Interviewer: The site on bacterial thiamine biosynthesis protein ThiF poses a chemical problem: how can a nanobody cover greasy strands while satisfying the charges and loop backbone around them?

The target is: MMDGFDLNSALVCEGIIGDGCGGGRVFFVEDETLKTFDPLTKSSTLLLEGIVDALSVSKKACIITISTKSQEIKYDLSLLQQI

The starting nanobody is: EVQLLESGGGLVQAGDSLRLSCAASGRTSSLKSVGWFRQAPGKEREFVAAIIFIGGLTYYADSVKGRFTISRDNAKNTVYLQMNSLKPEDTAIYYCAADAKSLFSLVEGEEPPDYWGQGTQVTVSS

A model of the two together, with the target as the first chain:
Amino acid sequence: MMDGFDLNSALVCEGIIGDGCGGGRVFFVEDETLKTFDPLTKSSTLLLEGIVDALSVSKKACIITISTKSQEIKYDLSLLQQI
Amino acid sequence: EVQLLESGGGLVQAGDSLRLSCAASGRTSSLKSVGWFRQAPGKEREFVAAIIFIGGLTYYADSVKGRFTISRDNAKNTVYLQMNSLKPEDTAIYYCAADAKSLFSLVEGEEPPDYWGQGTQVTVSS
Repeated sequence: MMDGFDLNSALVCEGIIGDGCGGGRVFFVEDETLKTFDPLTKSSTLLLEGIVDALSVSKKACIITISTKSQEIKYDLSLLQQI
Repeated sequence: EVQLLESGGGLVQAGDSLRLSCAASGRTSSLKSVGWFRQAPGKEREFVAAIIFIGGLTYYADSVKGRFTISRDNAKNTVYLQMNSLKPEDTAIYYCAADAKSLFSLVEGEEPPDYWGQGTQVTVSS
């Protein structure tokens, strides 16, 4: 009955503690927006809007990479801006 | 529209284990998370645990961390709360809750959940 439980996990990634920025945080795309959730404060922060047709999100060190149908978007967590 | 039905509550002794179930039915494809809240007499309802359906991420209140485990079964229409090492202060009505608005709203606690069950009583005697 609950056929909606299997949302696409490619749109969520966790930051590895000790790998640059954002360790222990969750990075995800929801409502065309890149957000981060901090389990310690139990709050989310908007990082970047306007992400149409996102397919995946990943993180390495301080860089978030979002693949979309049309492009690849990079966001720098240390600068808090798209690069 | 989603309906949530809790089961598995009861009277147990301190140190015992108990497993609660939350069966969801209806338009469940829109759900992003399911969790458990509890309300003891004279207290406000408080967050216990949540499971985020994308990635299987789980979150717990500090008071239950290490003792309670939230999970879902392979059928994917039921969420469980395994409660180990129960204490008298765990005595409460336990409510299943579900959210379709955002992945983390149940954990953030800024807005009420979209759906609630009717609750199941857990009583832990000393």

Designer: Every structure and change in binding here is predicted, not measured. Numbering is sequential along each chain, not an antibody scheme. Each trial mutates the template, the best binder so far.

Interviewer: What do K32R and Y59F do to complex formation?

Designer: It is predicted to be disfavoured. In CDR1, R32 keeps the salt bridge to target E30 and adds target F5 and L7. In CDR2, F59 still meets target F37 and P39. These contacts don't explain the decline.

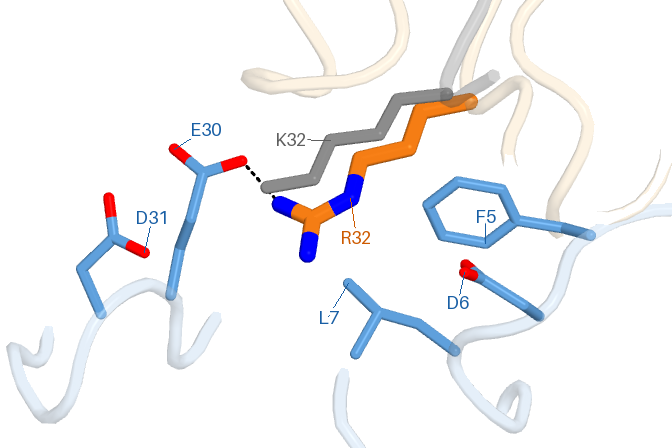
K32R beside target F5, L7 and E30, with the old side chain gray, the new orange and the target blue. Each close-up shows one of several predicted models, with close polar atoms joined by dashes; a bond that most other predictions lack is treated as absent in the text.

Interviewer: Is binding lower or higher after T28R and V107W?

Designer: Much lower, as modelled. Binder T28 grazes target G4, and V107, in CDR3, rests against target F37 and K42. The variant cannot be placed reliably, so crowding is only a guess.

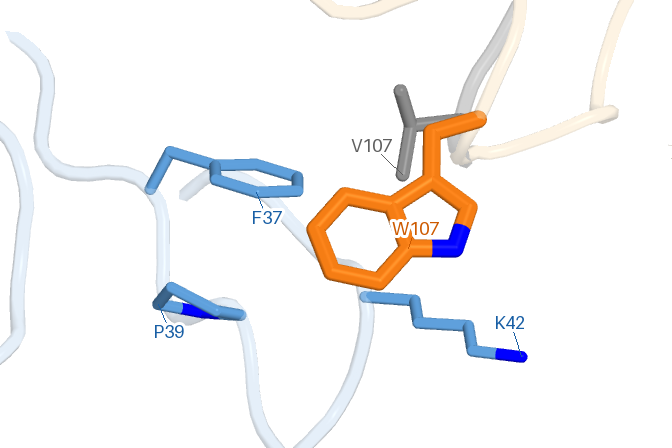
V107W with target F37, P39 and K42.

Interviewer: Do V34I and I54R leave binding unchanged?

Designer: No, predicted binding goes up, and this becomes the template. The longer I34 in CDR1 settles against target F5. In CDR2, R54 keeps target N8 but trades L7, S9 and V12 for a salt bridge to D6. Either mutation could be responsible.

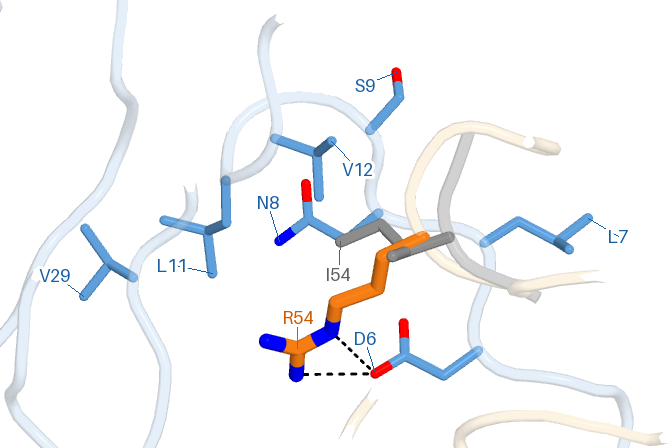
I54R among target D6, L7, N8, S9 and V12.

Interviewer: How does V107W alone affect complex formation?

Designer: It is predicted to be strongly disfavoured. Tryptophan keeps target F37 and loses K42. I infer that its rigid double ring is too bulky here.

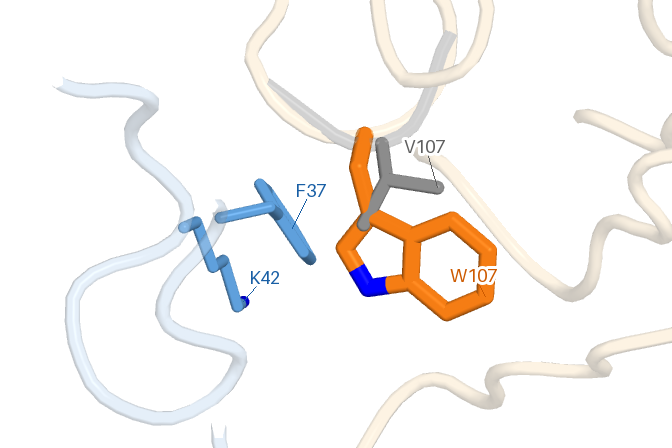
V107W beside target F37 and K42.

Interviewer: Is binding lower or higher after G26N?

Designer: Higher, by prediction, so N26 joins the template. Like glycine, it only skims target D3, but the backbone of binder S29 gains a hydrogen bond to that aspartate. The benefit may come from reshaping CDR1.

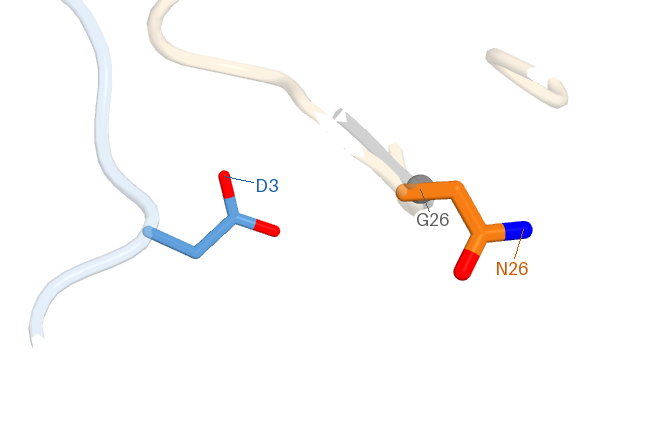
G26N near target D3.

Interviewer: Does binding stay the same with G55D and S102T?

Designer: No, computed binding falls sharply, with no dependable pose. Binder G55 lies at the fringe of target L7 and S9, and binder S102 near target E30. Aspartate may suit this acidic target poorly, but neither mutation is isolated.

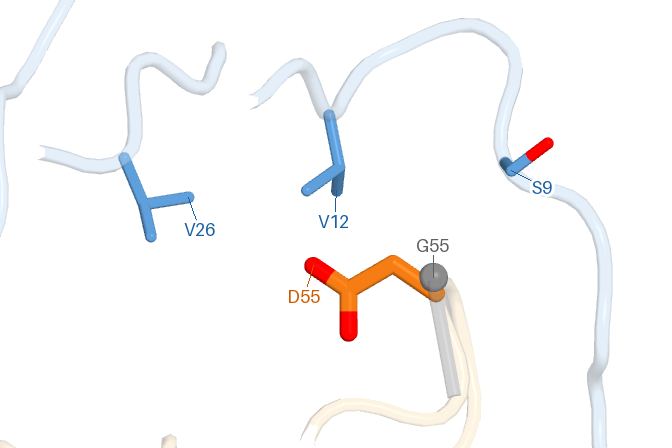
G55D laid onto the earlier pose, with target S9, V12 and V26.

Interviewer: Predict complex formation with F53L, R54K and S102F.

Designer: It is expected to be about unaffected, so the template stays. Binder L53 keeps target F5 but loses L7, lysine preserves the bridge to target D6, and F102 leans on target E30. Gains and losses may cancel.

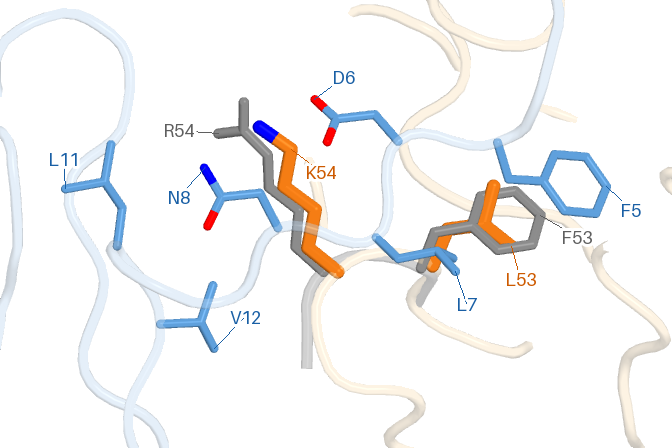
R54K and F53L with target F5, D6, L7 and N8.

Interviewer: Is binding lower or higher with T28L and S29T?

Designer: Far lower, in the prediction. The template's T28 and S29 hydrogen-bond to target D3 and G4, whereas their replacements merely rest against target F5 and G4. Binder R54 also loses its salt bridge. Packing seems a poor substitute for these polar links.

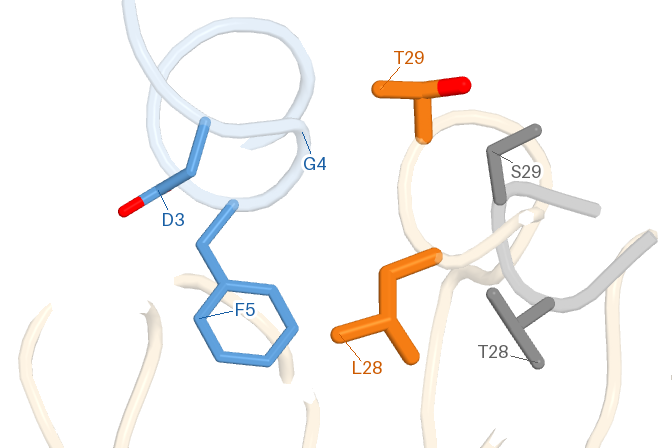
T28L and S29T beside target D3, G4 and F5.

Interviewer: Do T28D and S29K leave binding unchanged?

Designer: No, modelled binding goes down. Binder D28 has no stable contact, perhaps repelled by target D3, and K29 only brushes target G4. A new backbone bond from binder L31 to that glycine may soften the loss.

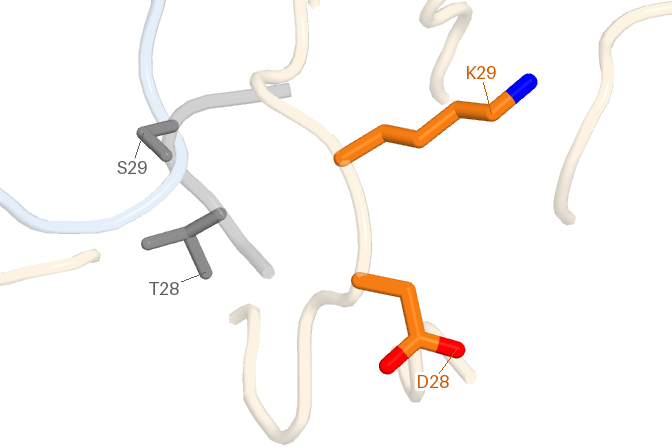
T28D and S29K, with the old binder laid onto the new pose and no target residue close enough to draw.

Interviewer: What happens to complex formation with R54I and L103F?

Designer: Little is predicted to change, and neither is kept. Binder I54 exchanges target D6 and N8 for the greasy L11 and V12, while F103 retains target F28 and the backbone bond to E30. The salt bridge at binder position 54 therefore looks replaceable.

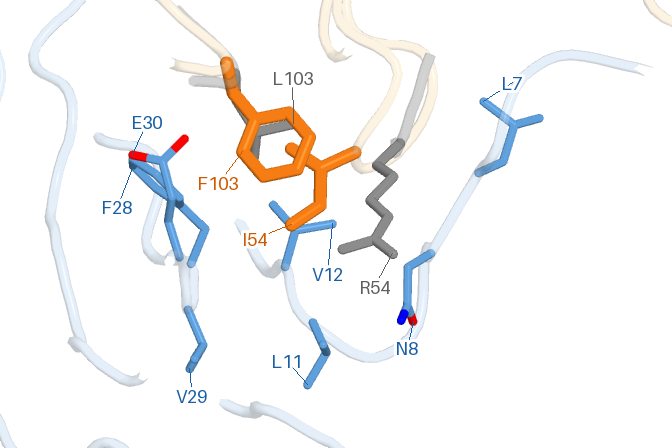
R54I and L103F with target L11, V12, F28 and E30.

Interviewer: Is binding lower or higher after R27H, S29N and V107M?

Designer: Neither; it is computed to be essentially the same, and the template stands. H27 and N29 reach target M2, and M107 covers target F37 and K42 as valine does. Binder T28 loses its backbone bond to target D3, possibly offsetting the gains.

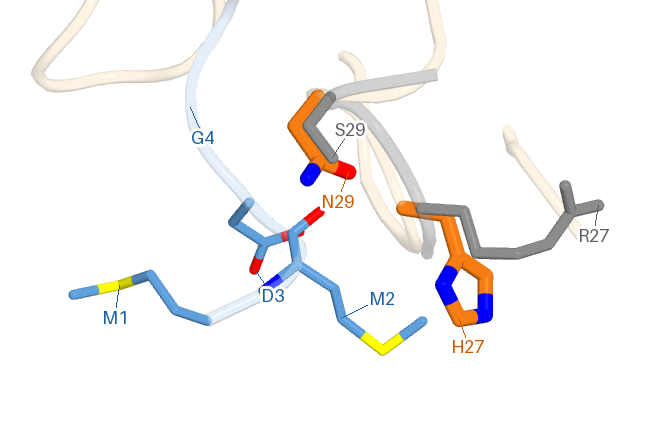
S29N and R27H beside target M2, D3 and G4.

Interviewer: Is binding unchanged by F53L, L57N and F104Y?

Designer: No, predicted binding drops steeply. Binder L53 loses target L7, N57 swaps packing against target E14 and V26 for a hydrogen bond to E14, and Y104 also loses target V26. Since F53L is tolerated in another combination, I suspect the added polarity over a greasy patch.

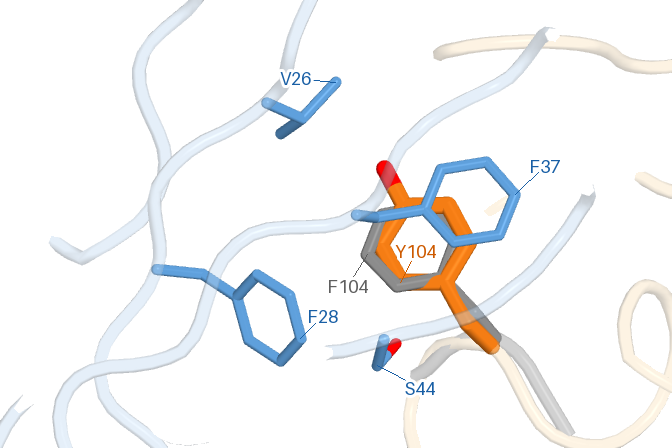
F104Y with target V26, F28, F37 and S44.

Interviewer: Predict the effect of E108P on complex formation.

Designer: It is expected to be heavily disfavoured, and no trustworthy pose emerges. Binder E108 lies against target F37 and hydrogen-bonds to the backbone and side chain of target S44. Proline's side chain cannot make those bonds and may also distort CDR3.

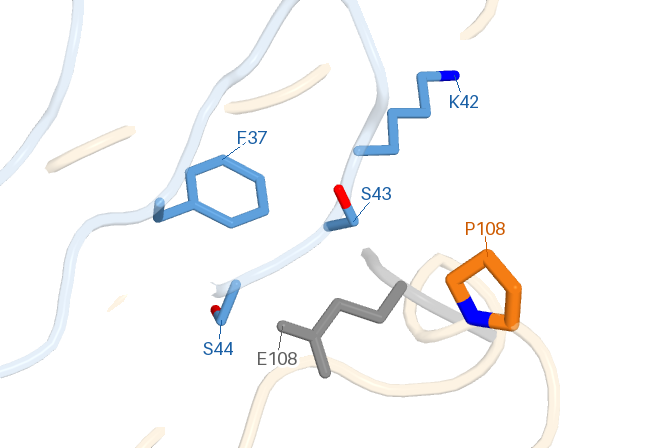
E108P laid onto the earlier pose, with target F37, K42, S43 and S44.

Interviewer: Does F104W make binding lower or higher?

Designer: Much lower, as computed. Tryptophan touches the same target V26, F28 and F37, so its contacts don't explain this. Binder S29 loses a bond to target D3, hinting that the larger ring shifts the binder.

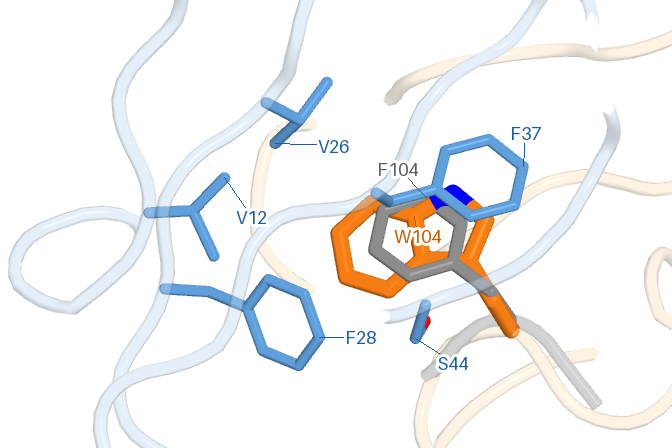
F104W among target V26, F28 and F37.

Interviewer: Does V107M alone leave binding unchanged?

Designer: Yes, essentially, in the prediction, and valine stays. Methionine keeps target F37 and loses K42, just as tryptophan does, which points to bulk as tryptophan's problem.

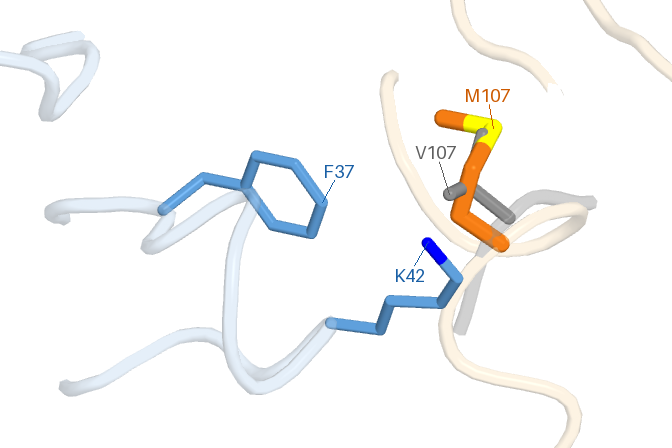
V107M beside target F37 and K42.

Interviewer: How does complex formation respond to S29R, S102A and F104W?

Designer: It is predicted to be greatly disfavoured. Without a reliable pose, I cannot trace the old contacts, such as binder S29's bonds to target D3 and G4. F104W is damaging alone and could suffice.

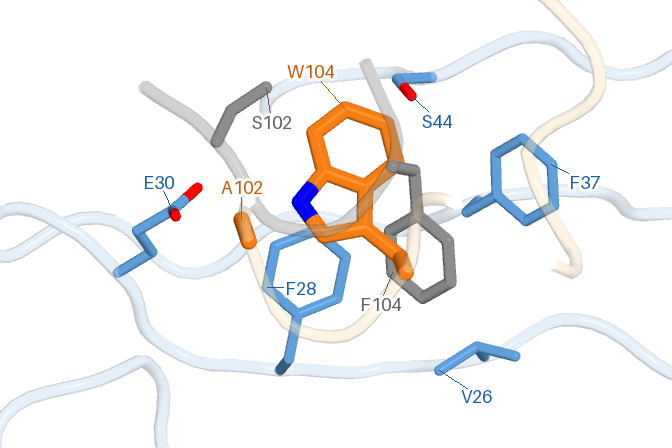
F104W and S102A with target V26, F28, E30 and F37.

Interviewer: Is binding lower or higher after F53Y and L57I?

Designer: Far lower, as modelled. Binder Y53 trades packing against target F5 and L7 for a backbone bond to L7. I57 loses target V26 and scarcely reaches E14. Lost hydrophobic contact in CDR2 is a plausible cause.

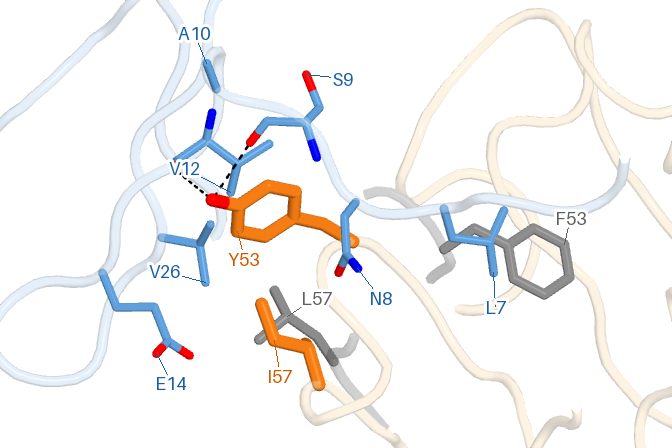
F53Y and L57I with target L7, E14 and V26.

Interviewer: Do S29N, L103M and V107L leave binding unchanged?

Designer: No, predicted binding rises, and all three enter the template. N29 gives up target D3, keeps G4, and both touches and hydrogen-bonds to M2. M103 adds target V12 to F28 and E30, while L107 holds only target F37. No mutation earns sole credit.

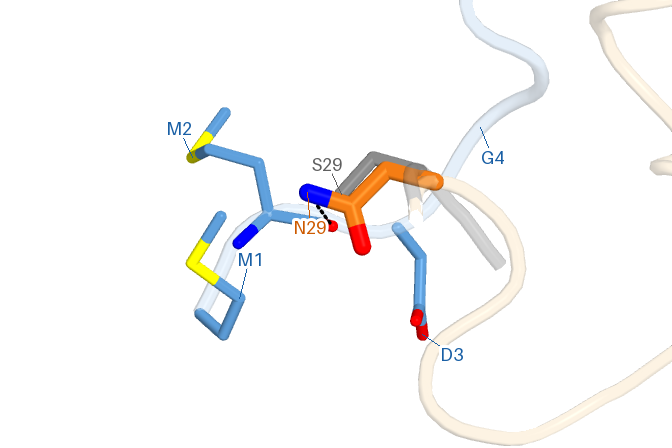
S29N beside target M2, D3 and G4.

Interviewer: Predict complex formation after N29T, K32R and M103F.

Designer: It is expected to be strongly disfavoured. Binder T29 lets go of target M2 and G4, and R32 loses the salt bridge to target E30. F103 adds target L11, apparently too little to compensate.

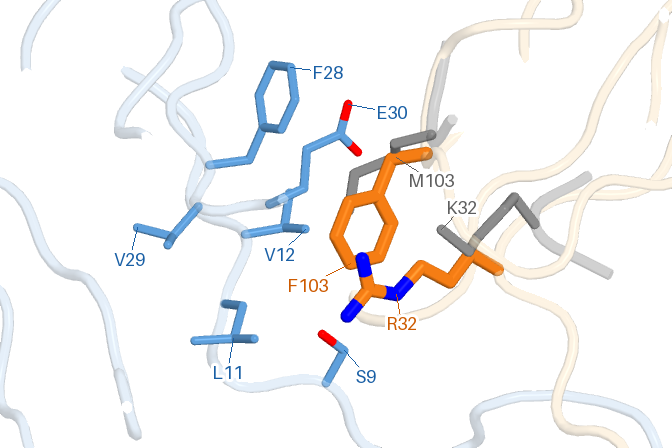
M103F and K32R with target L11, V12, F28 and E30.

Interviewer: Which design is best overall?

Designer: The one carrying G26N, S29N, V34I, I54R, L103M and V107L. It is predicted to bind far better than the start, with a confidently modelled interface.

Its sequence is: EVQLLESGGGLVQAGDSLRLSCAASNRTNSLKSIGWFRQAPGKEREFVAAIIFRGGLTYYADSVKGRFTISRDNAKNTVYLQMNSLKPEDTAIYYCAADAKSMFSLLEGEEPPDYWGQGTQVTVSS

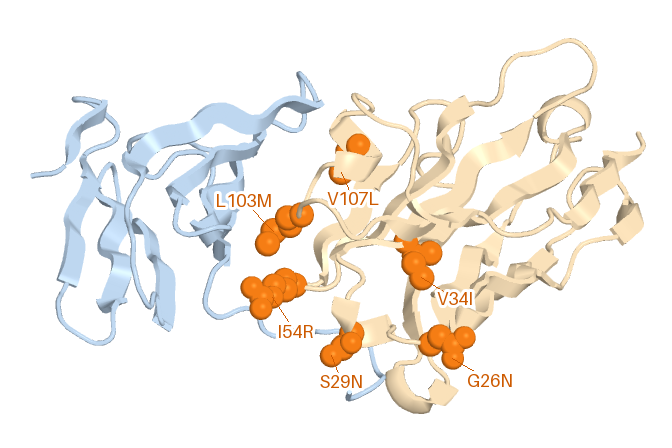
The final complex, with the target pale blue, the binder pale orange and side chains that differ from the start as orange spheres.

Interviewer: What does this target want from a binder?

Designer: Over the strands, the predictions favour fitted hydrophobic side chains: F104 on target V26, F28 and F37, L57 on target V26, M103 on target V12 and F28, and a medium-sized residue at 107 on target F37. At the edges they favour polar partners, K32 for target E30 and E108 for target S44.

Along the target's N-terminal loop, they favour small hydrogen-bonding residues, T28 and N29, with I34 and F53 against target F5. Binder position 54 appears to accept either a positive charge or isoleucine.

They argue most directly against tryptophan at binder positions 104 and 107, and proline at 108. Less certainly, because those mutations come in groups, they discourage charges at 28 and 29, and extra polarity at 53, 57 and 104.